The target is alkyl hydroperoxide reductase AhpD.

Target sequence: MIAIQNETLVSLFEQLNISEDNVSAELVKLADADSKYLKDLKINVQNSLNYPNLTKKESALLALSIALNEKNNVLIPVFEQMATENGASAEEVAETVAVVSMMNVNNVFYRFRHYTNKDYYNQTPAGIKMSVMMSPVLGKEFFELMSLAVSAVNGCEMCVNAHEDSVIKHGATQARVYDAIRLSAIIKGFAAIL

Starting minibinder sequence: SLREEAEDKGAQQFDALMRLHQIKKHATPAQKPRKVARVRRIFDKVARETHEVIAASPPEIAGLLREVLEDSTELFDNLAAQILQ

Modelled complex:
Amino acid sequence: MIAIQNETLVSLFEQLNISEDNVSAELVKLADADSKYLKDLKINVQNSLNYPNLTKKESALLALSIALNEKNNVLIPVFEQMATENGASAEEVAETVAVVSMMNVNNVFYRFRHYTNKDYYNQTPAGIKMSVMMSPVLGKEFFELMSLAVSAVNGCEMCVNAHEDSVIKHGATQARVYDAIRLSAIIKGFAAIL
Amino acid sequence: SLREEAEDKGAQQFDALMRLHQIKKHATPAQKPRKVARVRRIFDKVARETHEVIAASPPEIAGLLREVLEDSTELFDNLAAQILQ
């Protein structure tokens, strides 16, 4: 077992309660090179989890949604624990899983319509079940904010535009949307190398 | 079930909104009035069917579906107006 000797990595892992056993080869390469990026990563992750227009519960659930979307087995339990410690129910955690899966379906389908832009695909009913949208446990506004974040990470322009319209209609400020998107982008970047 | 039917109407409303976003991105100014009118007819049909499900539903389901339809209608109307400006 190689112990982490880089002070920035040690601090980041302690702050998030990540075991040193979970250090990735990619993070070791940055540490061995004394890369300045490790300090940027630590600062960005710390700041994003504390952005002012998200509650601690919301920040954890958004981070969890991105960890799930990226299938990062280290970060999933970290952010799930952070969410439950900040008051997330088992039902809210389960619905976060549902949002990620549902958005991955929609992000593929609606990107296909967007790219091809052919009458048959644009006019034929989608026929995709979206039952969770009816009465979300997360609440409509936060459900749409999470859907927006996952869709942005997956690059579905049409989904982003629709969910941004909806989240604003349900009371989100643009500052709140901006905090959610910056958090989501930073967590995706972390997931890519952990 | 009536809950499953209500959920299907919600999905159909969302899909109609996505069709408007497609029009906004791809249609020329000359195409927009006809394309929006076509999607409007689809949405109006879904809305009528939604009202039928509301009328047949217990109060809890009817209330939820009414809220969903109001949200979708407001989003639809605002987006359609934006496209046609």
């Amino acid at each position: 077992m190689i112990a982490i000797q880089n002070e920035t990595l040690v601090s980041l892992f302690e702050q998030l309660n990540i075991s040193e056993d979970n250090v990735s080869a990619e993070l070791v390469k940055l540490a061995d090179a004394d890369s300045k990026y490790l300090k940027d990563l630590k600062i960005n992750v710390q700041n994003s989890l504390n952005y002012p227009n998200l509650t601690k519960k919301e920040s954890a659930l958004l981070a969890l949604s991105i960890a799930l979307n990226e299938k990062n087995n280290v970060l999933i339990p970290v952010f799930e624990q952070m969410a439950t410690e900040n008051g997330a129910s088992a039902e809210e955690v389960a619905e976060t899983v549902a949002v990620v899966s549902m958005m991955n379906v929609n992000n593929v389908f609606y990107r296909f319509r967007h790219y091809t832009n052919k009458d048959y695909y644009n006019q034929t009913p989608a026929g995709i079940k979206m039952s969770v949208m009816m009465s979300p446990v997360l609440g409509k506004e936060f459900f749409e904010l999470m859907s927006l974040a996952v869709s942005a990470v997956n690059g579905c322009e049409m989904c982003v535009n629709a969910h941004e319209d909806s989240v604003i209609k349900h009371g989100a400020t643009q500052a709140r949307v901006y905090d959610a998107i910056r958090l989501s982008a930073i967590i995706k970047g972390f997931a890519a190398i952990l | 079930s009536l809950r499953e039917e209500a959920e299907d109407k919600g999905a159909q409303q969302f899909d109609a909104l996505m069709r408007l976003h497609q029009i906004k991105k791809h249609a020329t100014p000359a195409q927009k009035p006809r394309k929006v009118a076509r999607v409007r007819r689809i949405f109006d049909k879904v809305a009528r069917e939604t009202h039928e499900v509301i009328a047949a539903s217990p109060p809890e389901i009817a209330g939820l579906l009414r809220e969903v339809l109001e949200d979708s209608t407001e989003l639809f109307d605002n987006l359609a107006a934006q496209i046609l400006q």

Nothing here is measured: every structure and every effect on binding is a computed prediction.

Grafting R19S, H21L and L64F onto the starting design, the first parent, loosens its predicted grip on the target. On binder helix 1, Ser19 removes a positive charge near the target's Arg113 but makes little contact itself. Leu21 still lies against the target's Asn161 and Ala162, without the histidine's hydrogen bond to Asp165. On helix 3, Phe64 keeps the leucine's partners. The lost bond may contribute, but this candidate cannot separate the mutations.

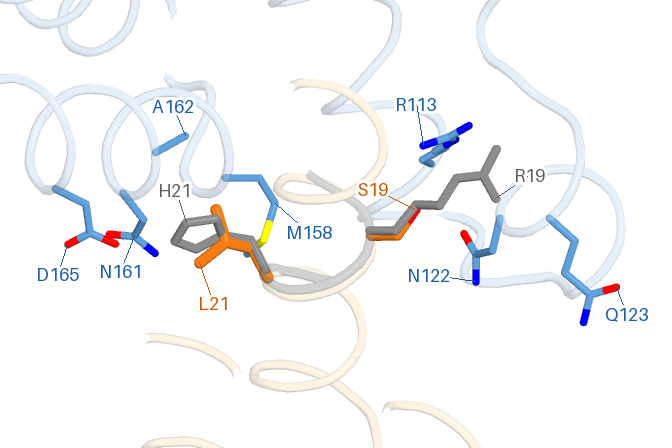
H21L and R19S near the target's Arg113, Asn161, Ala162 and Asp165, with old side chains in gray, new ones in orange and target residues in blue. Here and below, any dashes link polar atoms that lie close in one sampled model; the text follows the consensus of the predictions, so the two can differ.

As for D15L, the binder ends up binding far worse in the prediction. The parent's Asp15, on helix 1, hydrogen-bonds to the target's Tyr110 and forms a salt bridge with its Arg113. Leucine can do neither, which suggests that these polar contacts anchor the interface. The candidate cannot be placed reliably on the target, so its new contacts are unknown.

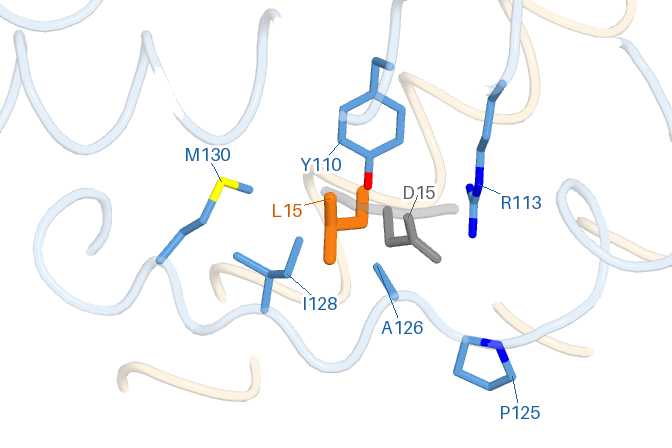
D15L beside the target's Tyr110, Arg113 and Ala126.

As a variant of the parent, the candidate carrying A6V, F14H and M18L is predicted to be a much weaker binder. Along helix 1, Val6 loses touch with the target's Met134, His14 keeps the target's Met130 and Met133 but gives up Tyr110 and His163, and Leu18 trades the target's Cys159 for Ala162. Hydrogen bonds from binder Glu7 to target Ser131 and from binder His26 to target Asn117 also go. Poorer hydrophobic packing is a plausible cause, though no single mutation can be blamed.

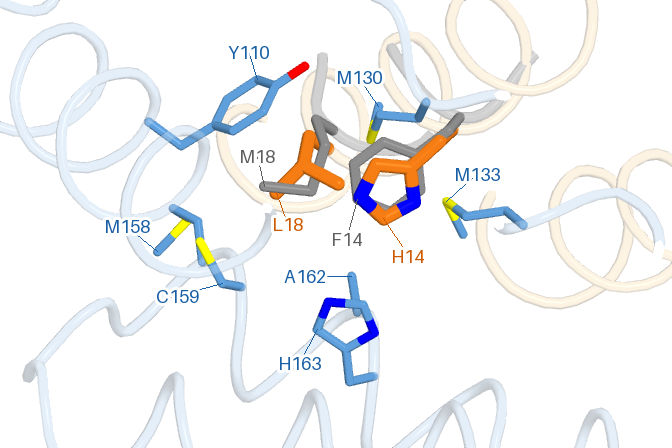
F14H and M18L among the target's Tyr110, Met130, Met133, Met158 and His163.

I'd call D8L a loser for predicted binding. Asp8, on binder helix 1, forms a salt bridge with the target's Lys129, whereas Leu8 finds no lasting partner. The mutation appears to give up a useful charge pair with no hydrophobic packing in return.

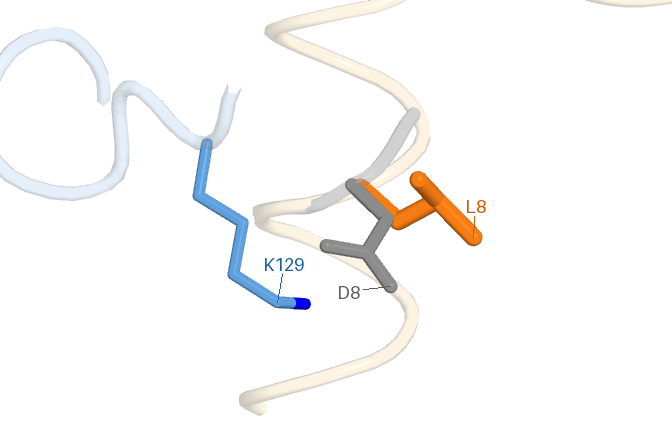
D8L next to the target's Lys129.

With D15W, H21N and K25I, the variant's modelled grip is far looser than the parent's. No dependable bound structure emerges, so only the old contacts offer clues: Asp15 with the target's Tyr110 and Arg113, His21 with its Asp165, and Lys25 with its Glu157. Given D15L, losing the aspartate could be enough, although the other mutations may contribute.

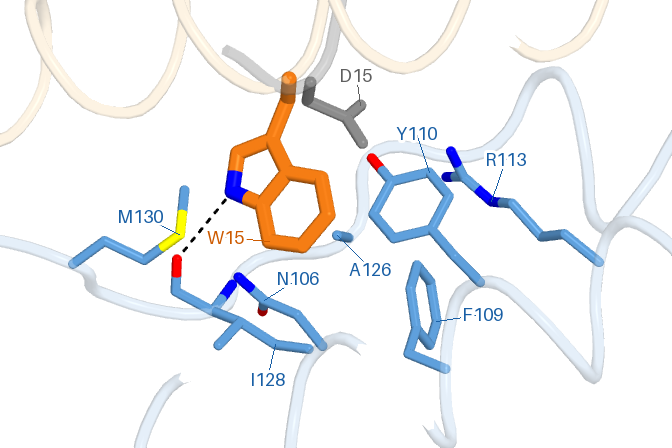
D15W with the target's Phe109, Tyr110, Arg113 and Met130.

Owing to M18R, the complex is predicted to weaken sharply. The parent's Met18, on helix 1, nestles against the target's Tyr110, Met158 and Cys159. With arginine there, the binder's placement becomes uncertain. A likely explanation is that this largely nonpolar patch cannot repay the cost of burying a charge.

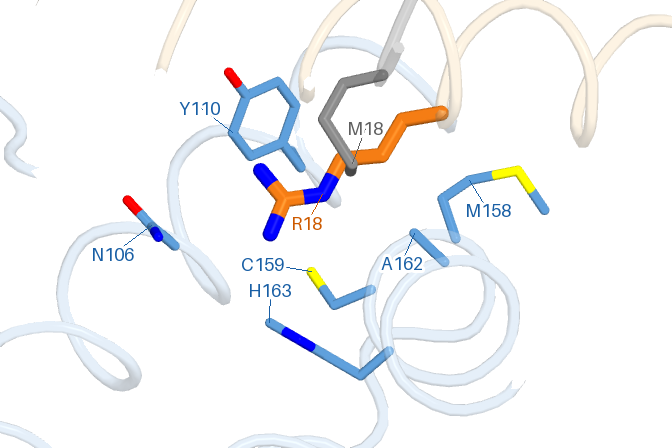
M18R among the target's Tyr110, Met158 and Cys159.

Grafting L75Y onto the parent loosens its computed hold on the target. Leu75, on binder helix 3, rests against the target's Asp165, Ser166 and Lys169. Tyr75 loses the lysine contact and adds a hydrogen bond to the backbone of target Ala162, while binder Asp15 and Arg19 also gain bonds to the target's backbone. The contacts do not readily explain the result, and extra hydrogen bonds evidently need not make a better design.

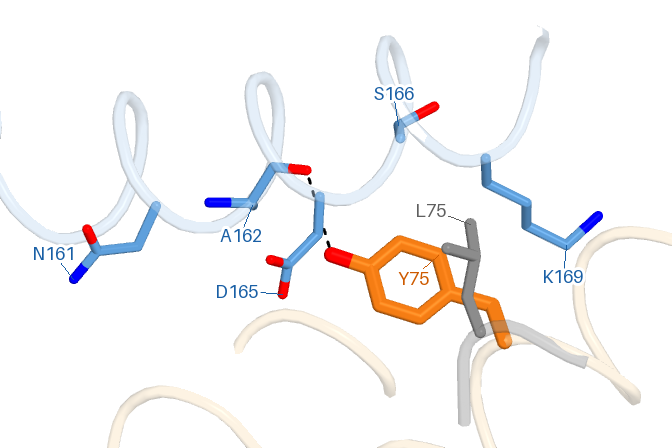
L75Y alongside the target's Ala162, Asp165, Ser166 and Lys169.

As for L64I, the candidate is expected to bind about as well as before. Both side chains reach from binder helix 3 to the target's Met134 and Ser135, so this contact seems indifferent to where the side chain branches. The starting design remains the parent.

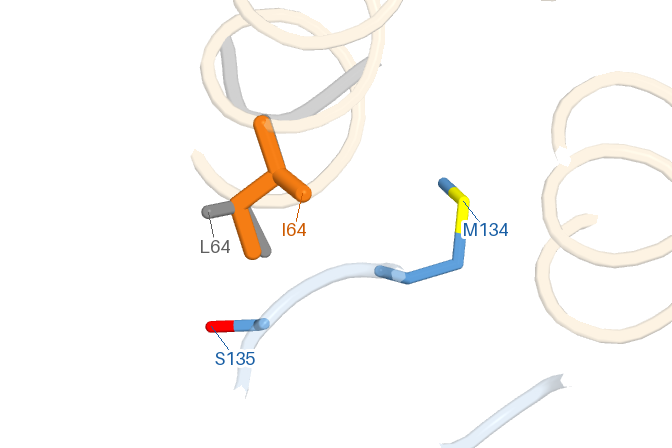
L64I beside the target's Met134 and Ser135.

As a variant of the parent, R19M is a stronger predicted binder. Arg19, on helix 1, holds a positive charge close to the target's Arg113, while the neutral Met19 lies against the target's Gln123. Binder Asp15 gains packing and a backbone hydrogen bond with target Ala126, and binder Lys35 gains a salt bridge with target Asp119, although binder His26 loses its bond to target Asn117. Relief of repulsion together with new packing probably explains the gain. This candidate becomes the parent.

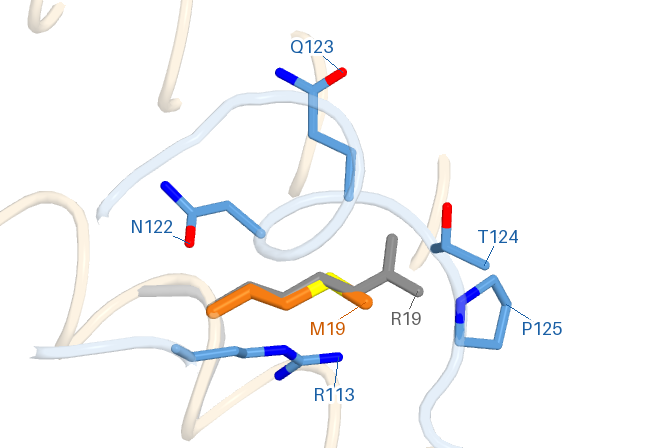
R19M near the target's Arg113, Asn122 and Gln123.

I'd call H21M a loss for modelled binding. Met21 preserves the histidine's packing against the target's Asn161 and Ala162 but cannot replace its hydrogen bond to Asp165. Leucine drops the same bond in the first candidate, and this isolated change supports the inference that binder position 21 needs a polar group as well as bulk.

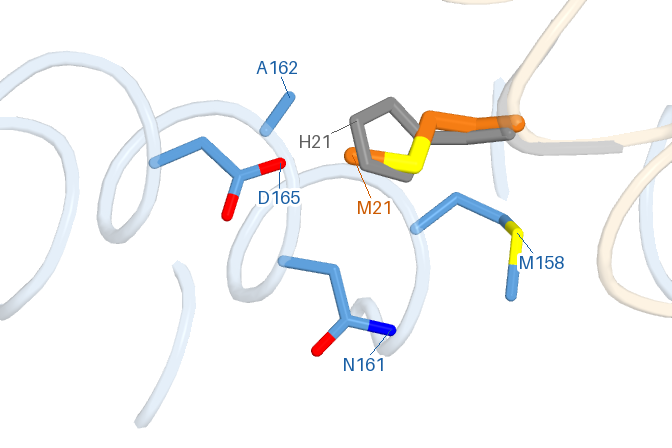
H21M with the target's Asn161, Ala162 and Asp165.

The K25H variant's predicted grip is no tighter or looser than before. Lys25, on helix 1, forms a salt bridge with the target's Glu157 and also touches its His114 and Met158. His25 instead hydrogen-bonds to the target's Glu157 and Asn161 while staying against Met158. Either the new bonds compensate or the salt bridge is worth little. The parent keeps Lys25.

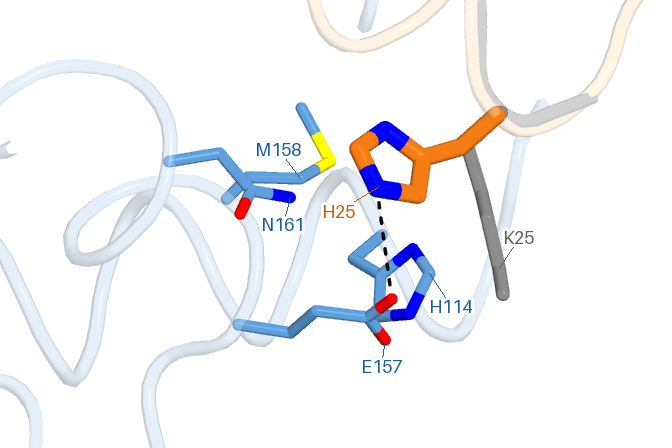
K25H among the target's His114, Glu157, Met158 and Asn161.

With L64K, the modelled complex stays about as stable as before. In this comparison both the leucine and the lysine touch the target's Ser135. Tolerance of a charge suggests that binder position 64 is partly exposed, where lysine's carbon chain can stand in for leucine. The mutation is not carried forward.

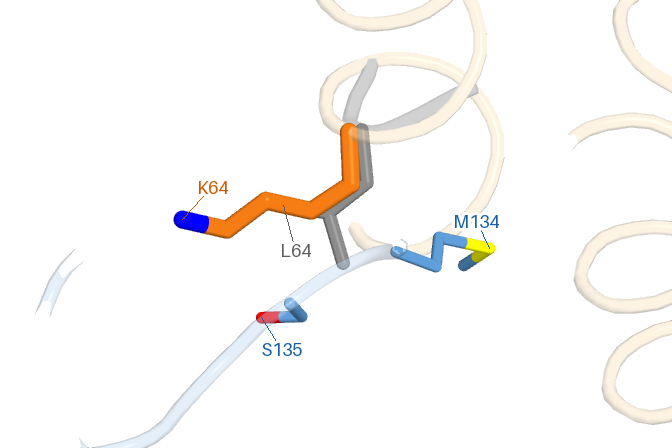
L64K next to the target's Met134 and Ser135.

Grafting A11L, M19H and L79M onto the parent greatly loosens its predicted grip. On helix 1, Ala11 sits against the target's Met130, whereas the larger Leu11 meets its Gly127 and Ile128. His19 gives up the target's Gln123 and only grazes Asn122, and binder Asp15 loses its contacts with target Ala126. Position 79, on helix 3, scarcely reaches the target with either residue. Crowding at position 11 and lost packing at 19 are both plausible causes, but neither is tested alone.

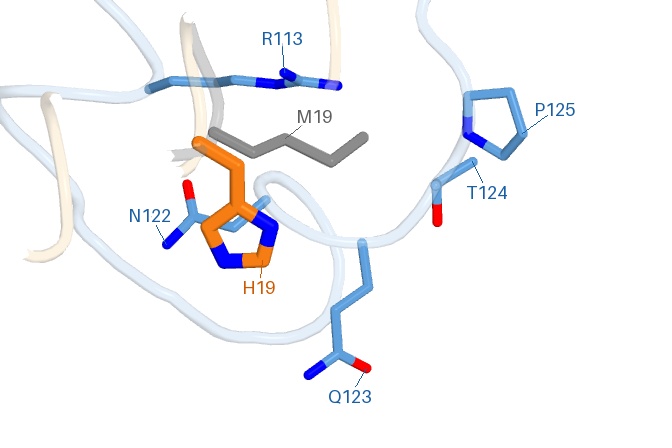
M19H near the target's Arg113, Asn122 and Gln123.

As for I23V, K25A and V68N together, the binder ends up with better predicted binding. On helix 3, Asn68 replaces the valine's packing against target Met134 with a hydrogen bond to that residue's backbone. On helix 1, position 23 makes no consistent contact before or after, and Ala25 surrenders the salt bridge to target Glu157, while binder Gln22 gains packing against the target's Arg113 and Met158. The salt bridge thus looks dispensable, but the credit belongs to the set. All three mutations pass into the new parent.

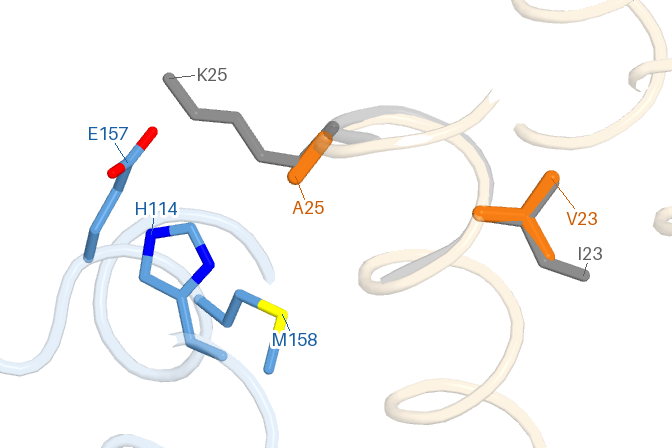
K25A and I23V with the target's His114, Glu157 and Met158.

As a variant of this parent, G10V is computed to be a stronger binder. Gly10, on helix 1, has no stable contact, while Val10 reaches the target's Met133 and Met134. Binder Asn68 also settles against that Met134, although binder Glu7 loses its hydrogen bond to target Ser131. Covering the methionines with a nonpolar side chain probably outweighs the loss, and replacing glycine may also steady the helix. Val10 is carried forward.

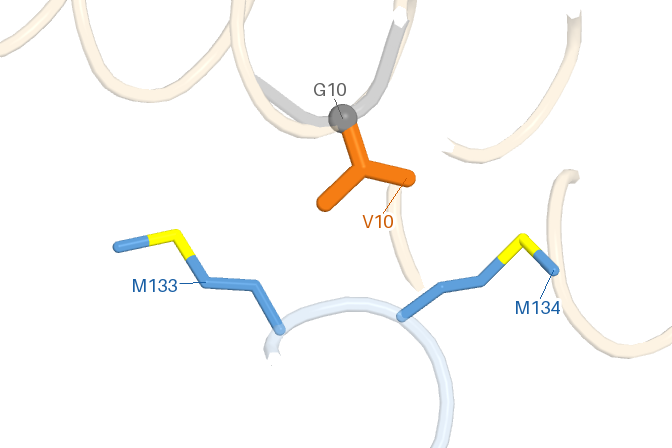
G10V beside the target's Met133 and Met134.

I'd call A6F a loser for expected binding. Near the start of helix 1, Phe6 touches the target's Met134 just as Ala6 does, and binder Glu7 regains its hydrogen bond to target Ser131. The larger ring finds no additional partner, but the contacts do not explain the decline. The parent keeps Ala6.

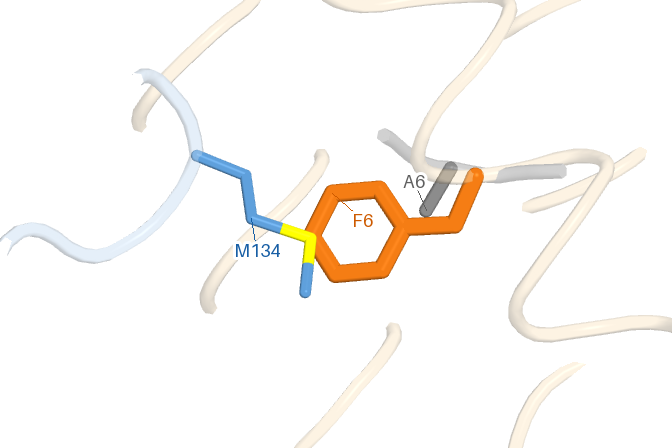
A6F next to the target's Met134.

The E74S variant's computed grip is about the same as before. Glu74, on helix 3, forms a salt bridge with the target's Lys169, which the short Ser74 hardly reaches. Binder Asp71 also loses packing against that lysine, but its own salt bridge to it may make the glutamate redundant. The parent is unchanged.

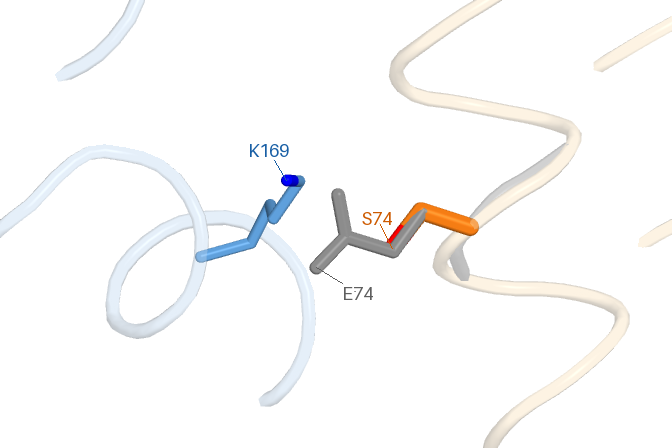
E74S beside the target's Lys169.

The best design overall is therefore the G10V candidate, which also carries R19M, I23V, K25A and V68N. It is predicted to bind far better than the start, with a confidently modelled interface.

Final sequence: SLREEAEDKVAQQFDALMMLHQVKAHATPAQKPRKVARVRRIFDKVARETHEVIAASPPEIAGLLRENLEDSTELFDNLAAQILQ

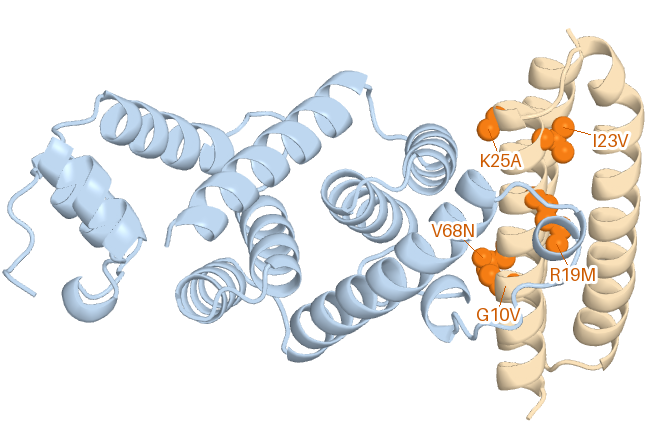
The whole final complex, with the target in pale blue, the binder in pale orange and the side chains that differ from the start as orange spheres.

Against AhpD, the predictions favor a binder whose helix 1 combines polar anchors with nonpolar packing. The clearest requirements are Asp15, facing the target's Tyr110 and Arg113, and Met18, against its Tyr110, Met158 and Cys159. Binder Asp8 is worth keeping for its salt bridge to target Lys129, as is His21 for its hydrogen bond to target Asp165. The binder's aromatic Phe14 and small Ala11 also look suitable, though both are changed only alongside other residues. Its Gln22 and His26 supply hydrogen bonds around the target's His114 and Asn117 but are never varied.

The predictions also favor methionine at binder position 19, against target Gln123, and valine at 10, over the target's Met133 and Met134. Binder Asn68, bonded to the target's backbone, is supported in combination with Val23 and Ala25. Binder positions 25, 64 and 74 are more permissive, each accepting a substitution with little predicted effect.

In the binder, the predictions argue against nonpolar replacements at 8, 15 and 21, arginine at 18 or 19, and bulky aromatic rings in place of Ala6 or Leu75.